# An antibody Fv against the molybdopterin synthase sulfur carrier subunit

A glutamate projects from a helix in the middle of this site on the molybdopterin synthase sulfur carrier subunit from Pseudomonadota. The structures and binding outcomes of the antibody variants described here were all computed, and none has been checked by experiment.

Target sequence: MSTKAVTDTVVPASNSNSIKVLFFARLREKMGFSEVNFALSQAVTVADLQVLLGEQYPHFFDLPQPILVAVNQEFAGPEQLIAIGDEVAFFPPVTGG

Starting Fv: VH: QVQLVQSGAEVKKPGASVKVSCKAFGYTFIDYLIHWVRQAPGQGLEWVGWIYPRLGIANYAQKFQGRVTMTRDTSISTAYMELSRLRSDDTAVYYCARNMEGKPVFDIWGQGTMVTVSS VL: DIQMTQSPSSVSASVGDRVTIACRASESIDKMLNWYQQRPGKAPQLLIYAADTLFSGVPSRFSGSGSGTDFTLTINSLQPEDFATYYCQQAYNGPRTFGGGTKLEIK

Here is the predicted structure of the unmutated complex.
């Protein structure tokens, strides 16, 4: 049993307004979970998602930089829009930068 | 000069609503979350919720869910907190506070707004 | 919600004294603890964040320590302007919770 982190991963059947957020490698370890369904009421940019994630999960603000972001398995910059139902992955750069 | 300036004191009767404003100066309003914290006379600090001004998205402490609404007007860099169905134990100073960029901490506070609820 | 317990609730001390204020979290919050100072009639002001990092402009006589559940604010060589109430605040999860406060009175 890793931890009893109070991270709610409940996916309500009646709430379709969400995205899937994934954390890999040392980011997963720092966050304490590998994925969460994150509720959104509207499309947001990658930058705005990061603000909202940090408010809900403050450890997000302590993630080691730099952080790479992919939206639906394609690299994304801070202005990339994220729509309801998208999958957003956060991961560290590969090796020694 | 970075600062948050709040509206003046309010006196209300039980059952009424109050809307407190918080105007930002000296920084880019839409980039920082605004939190609301209240303090009853002689008591400690109690978190009410936050709003993200860029999007208008807000999140409220469970205790206030259903009675509080946080909004903003980005054209005048102002956040608002409205509390409805007031009762005497809502008497408090209400503060707005800015979340520091990239850190979960309040680096700038408004001066506070006294809301008194009495019959 | 994570509960924050401060002790003592009040303390009286003289100028020049060393004062220590404790804060305990009901569960581990790593180092995600902030300290605020509130002078009478004023809004709170940030002193320390991330348990031990002094906010810009805060005098070096203030220091913080701790990790996990037990945290301490220390004021070395107390000054007259330090009479105030001090609050700890956890920033580990979304609902921000504060300690009950410690009122520091200068003799």
């Amino acid at each position: 049993m890793s931890t009893k982190a109070v991270t709610d991963t409940v996916v309500p059947a009646s709430n379709s307004n969400s995205i899937k957020v994934l954390f890999f490698a040392r980011l997963r370890e720092k966050m304490g979970f590998s994925e969460v369904n994150f509720a959104l009421s509207q499309a947001v940019t990658v930058a705005d998602l990061q603000v909202l994630l940090g408010e809900q999960y403050p450890h997000f603000f302590d993630l080691p930089q730099p952080i790479l972001v992919a939206v639906n398995q394609e690299f994304a910059g801070p202005e990339q829009l994220i729509a309801i139902g998208d999958e957003v992955a956060f991961f560290p750069p590969v090796t020694g930068g | 000069q970075v600062q948050l300036v709040q509206s003046g004191a309010e006196v209300k009767k039980p059952g009424a609503s109050v809307k407190v404003s918080c105007k930002a100066f000296g920084y880019t309003f839409i980039d920082y979350l605004i939190h609301w914290v209240r303090q009853a006379p002689g008591q400690g600090l109690e978190w009410v919720g936050w709003i993200y001004p860029r999007l208008g998205i807000a999140n409220y402490a469970q205790k206030f869910q259903g009675r509080v609404t946080m909004t903003r007007d980005t054209s005048i860099s102002t956040a608002y907190m409205e509390l409805s169905r007031l009762r005497s134990d809502d008497t408090a100073v209400y503060y707005c506070a800015r979340n520091m960029e990239g850190k979960p901490v309040f680096d700038i506070w408004g001066q506070g707004t006294m809301v008194t609820v009495s019959s | 919600d994570i509960q924050m317990t401060q002790s003592p609730s009040s303390v009286s001390a003289s100028v020049g004294d060393r004062v220590t204020i404790a804060c305990r979290a009901s569960e581990s919050i790593d180092k995600m603890l902030n300290w605020y100072q509130q002078r009478p009639g004023k809004a709170p002001q940030l002193l320390i964040y991330a348990a031990d990092t002094l906010f810009s402009g805060v005098p070096s006589r203030f220091s913080g320590s701790g990790s996990g559940t037990d945290f301490t604010l220390t004021i070395n060589s107390l000054q007259p302007e330090d009479f105030a109430t001090y609050y700890c605040q956890q920033a580990y999860n979304g609902p921000r919770t504060f300690g009950g406060g410690t009122k520091l009175e200068i003799k």

Numbering is sequential along each chain. Binder residues carry VH or VL, and the rest belong to the target.

In the starting model the glutamate, Glu55, formed a salt bridge with VL Arg96 and hydrogen bonds with VH His35, VH Trp50 and VH Asn99, while VH Leu33 lay against it. On one side, CDR-H2 covered Asp48, Val51, Leu52 and the loop bearing Gln42 and Val44. On the other, VH Pro104, VL Met32 and VL Tyr92 met the patch formed by Pro58 and His59. Each mutant was made from, and compared with, the best design so far, called the baseline.

## The Pro58 and His59 edge

With VH L55I + VL M32L + VL A91S in place, the binder was predicted to roughly match the baseline, which was retained. VH Ile55 kept Asp48 but lost Val44, VL Leu32 kept His59 but lost Pro58, and VL Ser91 only grazed Pro58, as the alanine had. New packing of VL Asp30 against His59 may have offset the losses.

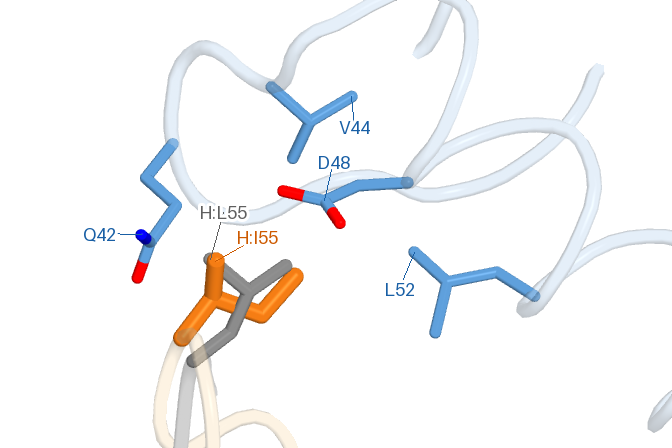
VH L55I beside Gln42, Val44, Asp48 and Leu52, with the old side chain gray, the new one orange and target residues blue. Each close-up shows one of several predicted models, with close polar atoms joined by dashes; only those that persist from model to model count as bonds in the text.

When VL A91V was introduced, predicted binding held steady and the baseline stood. Valine, too, scarcely reached Pro58. The pose shifted, bringing VL Asp30 against His59 and letting VL Arg96 hydrogen-bond to the Glu55 backbone, without evident benefit.

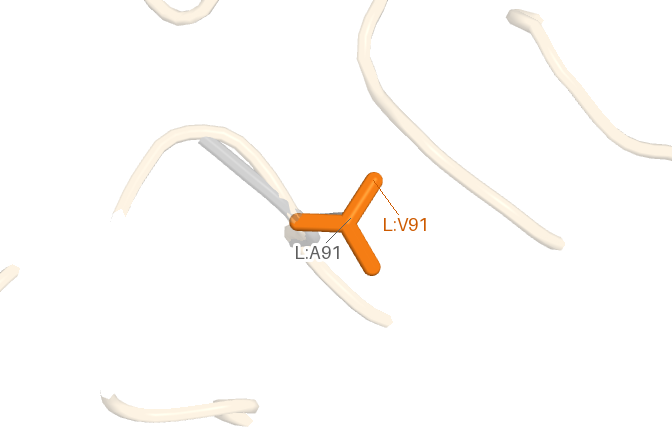
VL A91V, with the old binder laid onto the new pose.

The computed effect of VH G102I + VL E27T + VL A91F was unfavorable for binding. VL Phe91 did rest on Pro58, but the pose moved and VH Ile57 lost Leu52. VH Ile102 stayed at the fringe of Phe61, and VL position 27 had no steady contact before or after. Filling space on one side may have loosened the other.

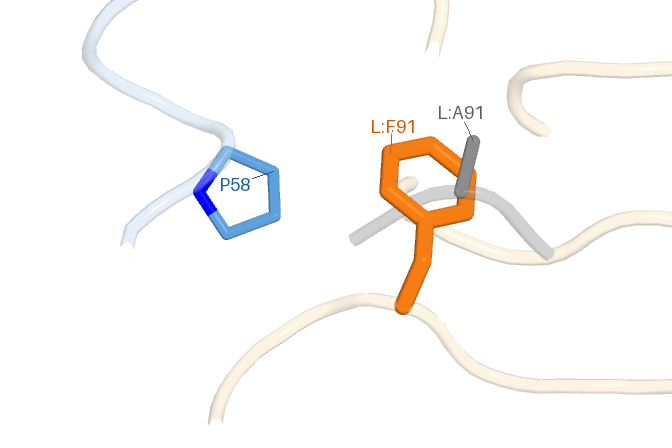
VL A91F with the target's Pro58.

For VH H35L + VL A91W, the predicted verdict was a severely impaired binder, which could not be placed reliably on the target. Leucine cannot make the hydrogen bond that VH His35 gave Glu55, and tryptophan may have crowded the space beside Pro58. Either could have been responsible.

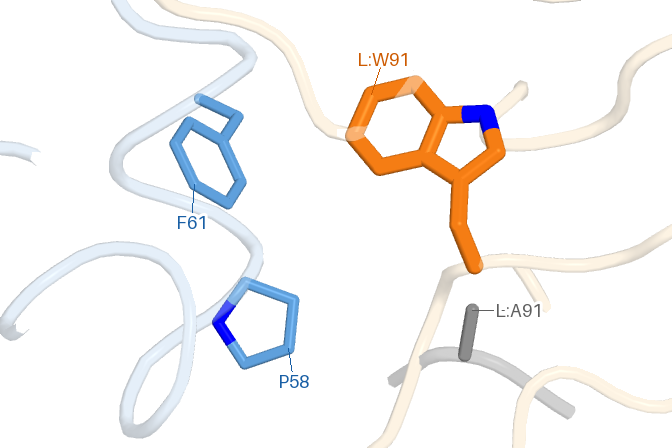
VL A91W with the target's Pro58 and Phe61.

The expected effect of VH G102L + VH P104S + VL Y92M on affinity was detrimental. In a shifted pose, VH Leu102 gained packing against Phe61, VL Met92 kept His59, and VL Asp30 joined it there. VH Ser104, however, only brushed Gly54, Pro58 and Phe61. Giving up the proline's fit against Pro58 may have outweighed the gains.

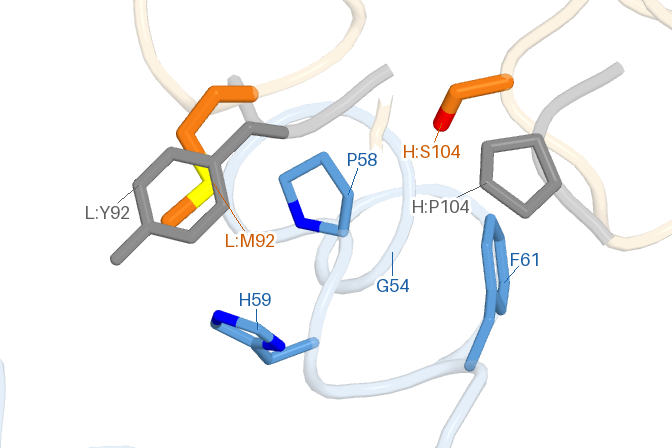
VL Y92M and VH P104S among Gly54, Pro58, His59 and Phe61.

## The ring around Glu55

Carrying VH K103N + VL N93Y + VL R96T, the modelled binder fell far below the baseline and had no trustworthy pose. VH Lys103 and VL Asn93 had only skirted Phe61 and Pro58, respectively, so the likeliest cause was removal of the salt bridge between VL Arg96 and Glu55.

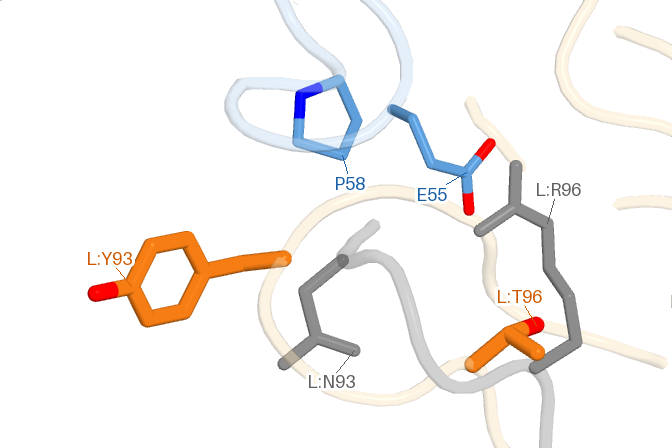
VL N93Y and VL R96T with Glu55 and Pro58.

Introducing VL R96Y alone gave far looser predicted binding, again without a reliable pose. Replacing this arginine was thus enough by itself. Tyrosine and threonine both offer a hydroxyl but no charge, which suggested that Glu55 needed a cation here.

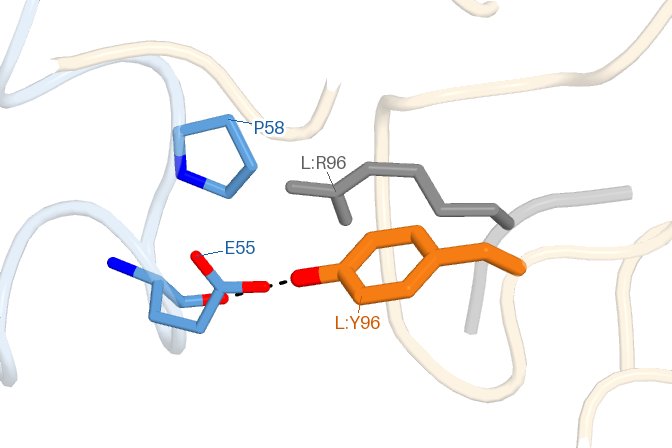
VL R96Y with Glu55 and Pro58.

VH L33Y + VH G102L + VL N93E was computed to be strongly unfavorable, leaving the pose unresolved. Tyrosine may have been too large for the place of VH Leu33 against Glu55, and VL Glu93 may have brought a like charge too near that carboxylate. VH Leu102 had been compatible with a pose earlier, but the three effects could not be separated.

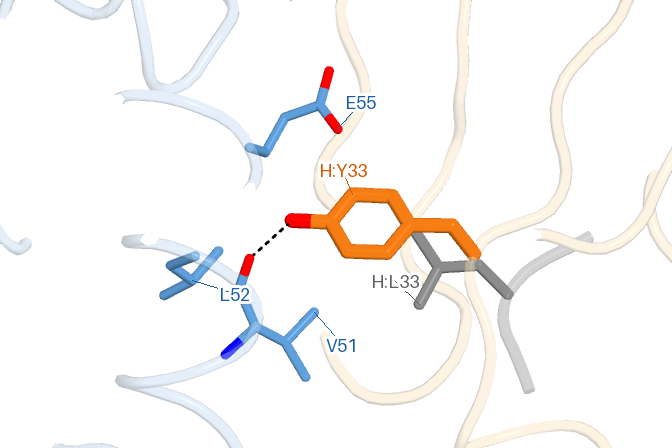
VH L33Y with Val51, Leu52 and Glu55.

The predicted verdict on VH N99R was a greatly improved binder, and it became the baseline. As the pose adjusted, the asparagine's hydrogen bond to Glu55 gave way to a salt bridge, and the longer side chain also lay against Phe61. Glu55 now had an arginine from each chain. Enclosing a carboxylate strips away its water, and a charged partner probably repaid that cost better than an amide.

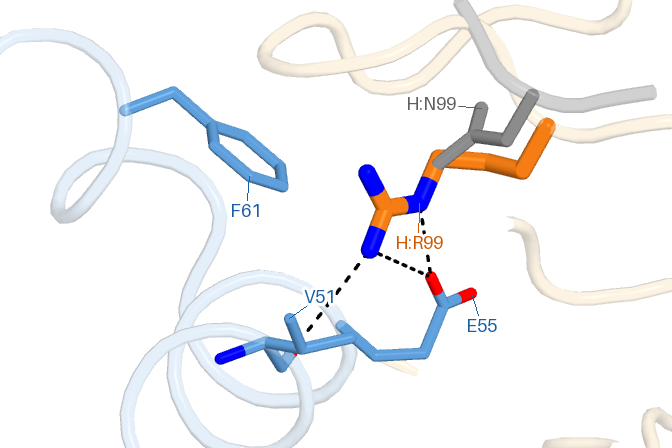
VH N99R with Val51, Glu55 and Phe61.

## The flanks at Asp48 and Gln56

With VH L55T + VL Y92H + VL P95T in place, the binder was predicted to outperform the baseline, and all three replacements were carried forward. VH Thr55 stayed on Asp48 and traded Val44 packing for a backbone hydrogen bond to Gln42. VL His92 lost the tyrosine's packing on His59 and only skimmed Gln56 and Pro58, while neighboring VL Asn93 gained a backbone hydrogen bond to Gln56. VL Thr95, like the proline, made no steady contact. The new bonds may explain the gain, but no single replacement could be credited.

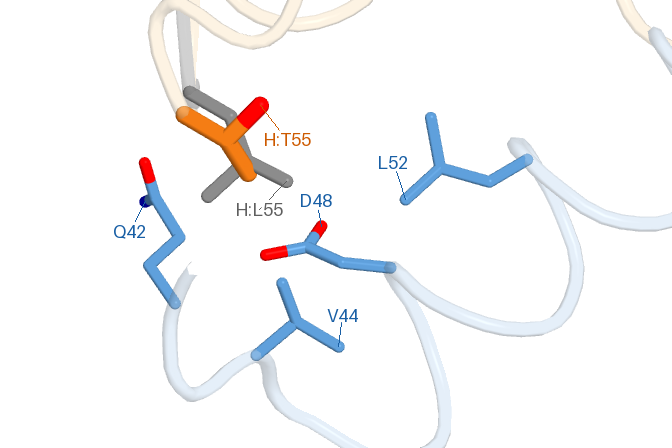
VH L55T with Gln42, Val44, Asp48 and Leu52.

When VH R54Y went in, modelled binding became much looser. The tyrosine still lay against Asp48, but the arginine's salt bridge was gone. Packing was apparently a poor substitute for pairing with this second acid's charge.

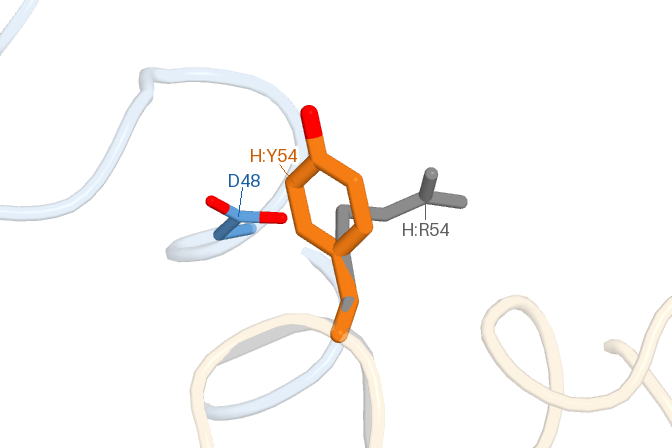
VH R54Y with Asp48, the old binder laid onto the new pose.

The computed effect of VL N93T was neutral, and the baseline was unchanged. The backbone hydrogen bond to Gln56 gave way to glancing contact with Gln56 and Pro58. Meanwhile VL His92 gained packing and a hydrogen bond with His59, plausibly an even trade.

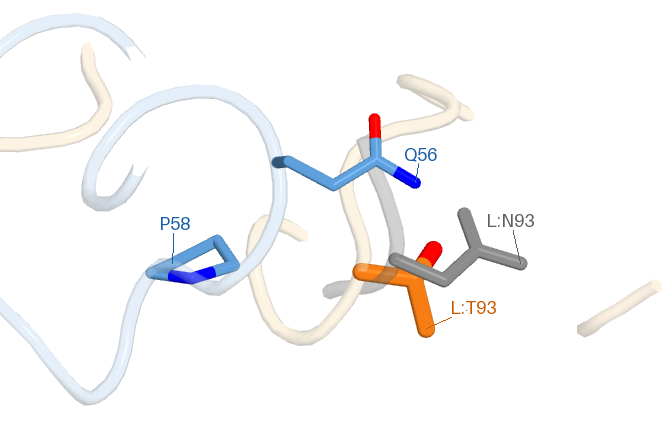
VL N93T with Gln56 and Pro58.

VL M32L + VL H92Y yielded an equivalent binder in the prediction and was not kept. VL Leu32 covered Pro58 and His59 as methionine had, and the restored VL Tyr92 only grazed Gln56, Pro58 and His59. An added hydrogen bond from VL Arg96 to the Glu55 backbone again brought no net gain.

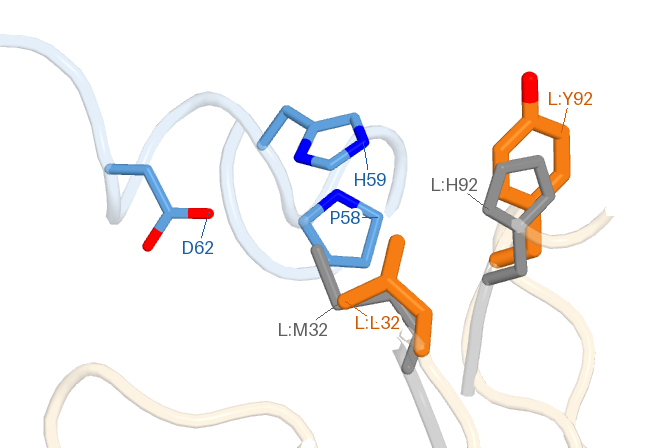
VL M32L and VL H92Y with Pro58, His59 and Asp62.

## From the Gln42 loop across the helix

The expected effect of VH I57F on affinity was detrimental. Isoleucine had rested on Gln42 and Leu52, and phenylalanine kept both while adding Leu40, Ser41 and Val44. Those contacts did not explain the decline, though a rigid ring may have fitted awkwardly against the loop.

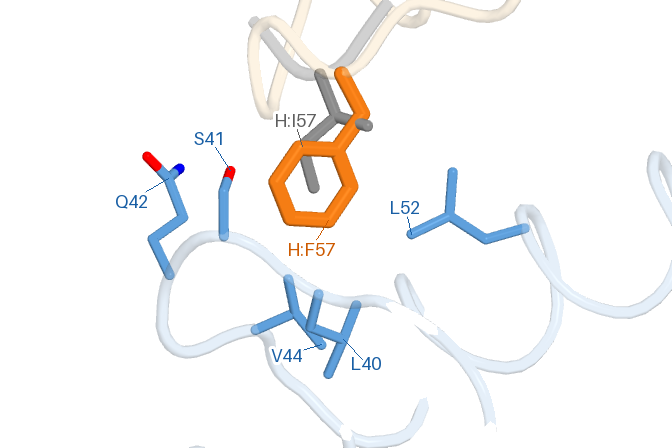
VH I57F with Leu40, Ser41, Gln42, Val44 and Leu52.

With VH E101K + VL I29V + VL N93T, the modelled binder about equalled the baseline and did not replace it. The first two positions had no steady target contact in either form, which may be why even a charge reversal was tolerated. VL Thr93 again gave up the backbone bond to Gln56.

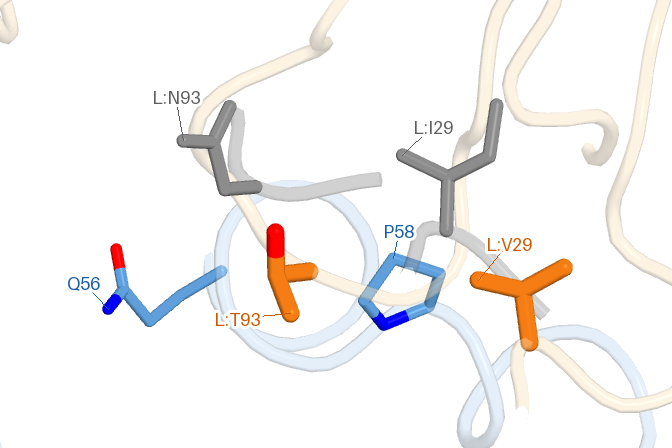
VL N93T and VL I29V with Gln56 and Pro58.

Introducing VH I57Y + VH P104W loosened predicted binding. VH Tyr57 extended its packing to Leu40 and Val44 and hydrogen-bonded to the backbone of Ser41 and Gln42, while VH Trp104 stayed on Pro58. In the shifted pose, VH Arg99 also gained Glu55 packing and a bond to the Val51 backbone. The contacts again offered no explanation, although the result fitted an aromatic ring being unwelcome at VH position 57.

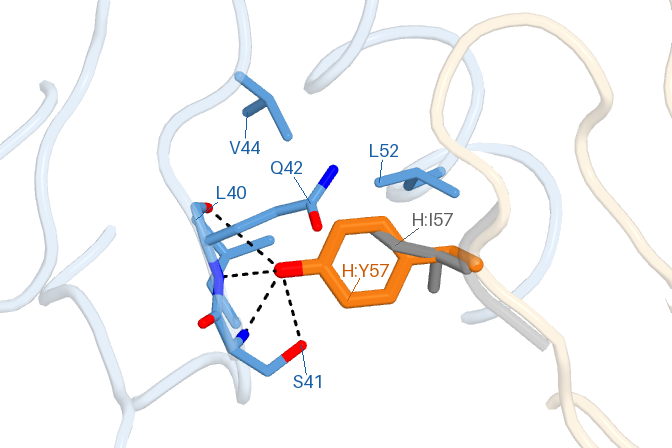
VH I57Y with Leu40, Ser41, Gln42, Val44 and Leu52.

The computed effect of VH I57Y + VH R99L was strongly unfavorable. The pose moved, and the tyrosine made the same contacts as before, plus Ala5. VH Leu99 hardly reached Glu55, losing both the salt bridge and the Phe61 packing. Given what arginine alone had contributed, its removal probably accounted for much of the drop.

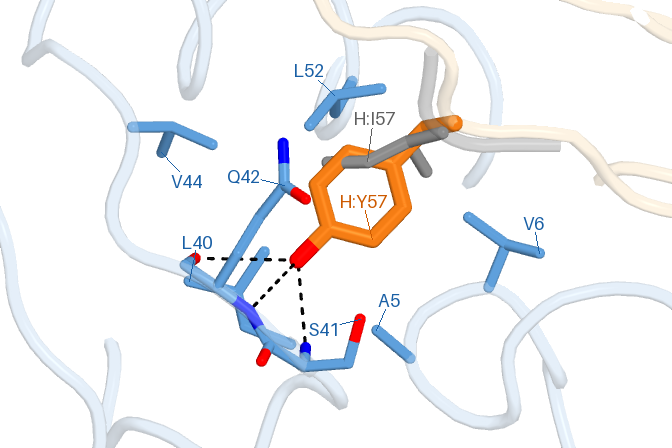
VH I57Y with Ala5, Val6, Leu40, Ser41, Gln42, Val44 and Leu52.

For VH L33T + VL N93T, the predicted verdict was an improved binder, and both replacements were kept. VH Thr33 preserved the leucine's packing against Glu55 and added a hydrogen bond, and VH Arg99 now packed there too. VL Thr93 lost the Gln56 bond, while VL His92 settled against His59 and took over from VL Asp30 as its hydrogen-bond partner. Since VL N93T alone had been neutral on this baseline, the gain most likely came from the small hydroxyl side chain beside the carboxylate.

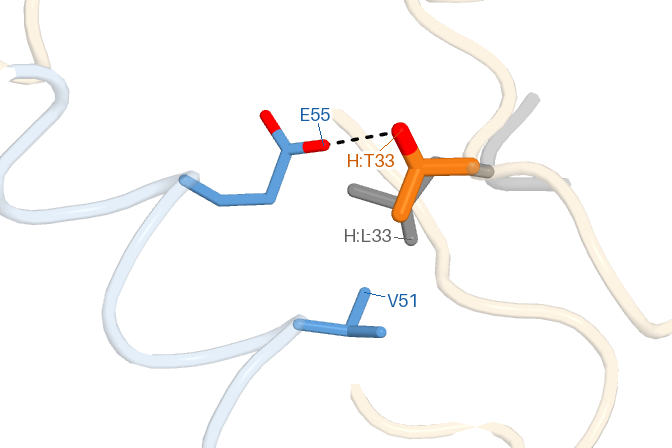
VH L33T with Val51 and Glu55.

## The interface as a whole

That mutant was the best overall, with predicted binding far better than the start. It carried VH L33T + VH L55T + VH N99R + VL Y92H + VL N93T + VL P95T.

Final Fv: VH: QVQLVQSGAEVKKPGASVKVSCKAFGYTFIDYTIHWVRQAPGQGLEWVGWIYPRTGIANYAQKFQGRVTMTRDTSISTAYMELSRLRSDDTAVYYCARRMEGKPVFDIWGQGTMVTVSS VL: DIQMTQSPSSVSASVGDRVTIACRASESIDKMLNWYQQRPGKAPQLLIYAADTLFSGVPSRFSGSGSGTDFTLTINSLQPEDFATYYCQQAHTGTRTFGGGTKLEIK

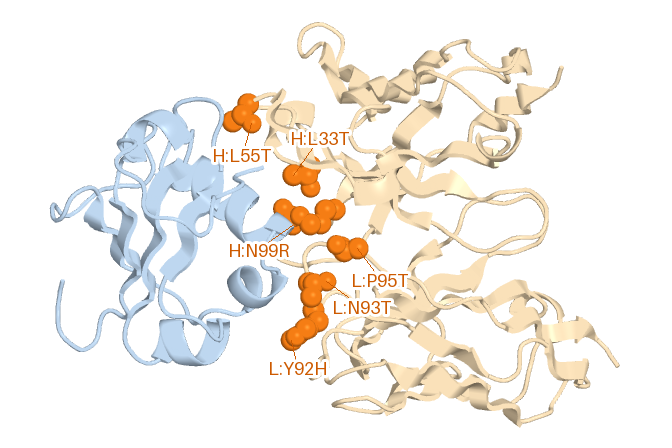
The final complex, with the target pale blue, the binder pale orange and side chains that differ from the start as orange spheres.

Above all, the predictions favored pairing the target's acids with arginines: VH Arg99 and VL Arg96 for Glu55, and VH Arg54 for Asp48. In the best model, VH Thr33 and VH His35 added hydrogen bonds to Glu55, VH Tyr52 did so to Asp48, and the rings of VH Trp50 and VH Tyr52 covered Leu52.

Toward the edges they favored modest side chains, with VH Ile57 against Gln42 and Leu52 and VH Pro104 against Pro58. VH Thr55 also suited the site, though its own contribution was unresolved. The His59 side was more permissive, accepting methionine or leucine at VL position 32 and histidine or tyrosine at VL position 92.

The predictions argued against neutral replacements for those arginines and against aromatics at VH position 57, even where these added contacts. Less certainly, because the evidence came from combined replacements, they also disfavored large rings at VH position 33 and VL position 91.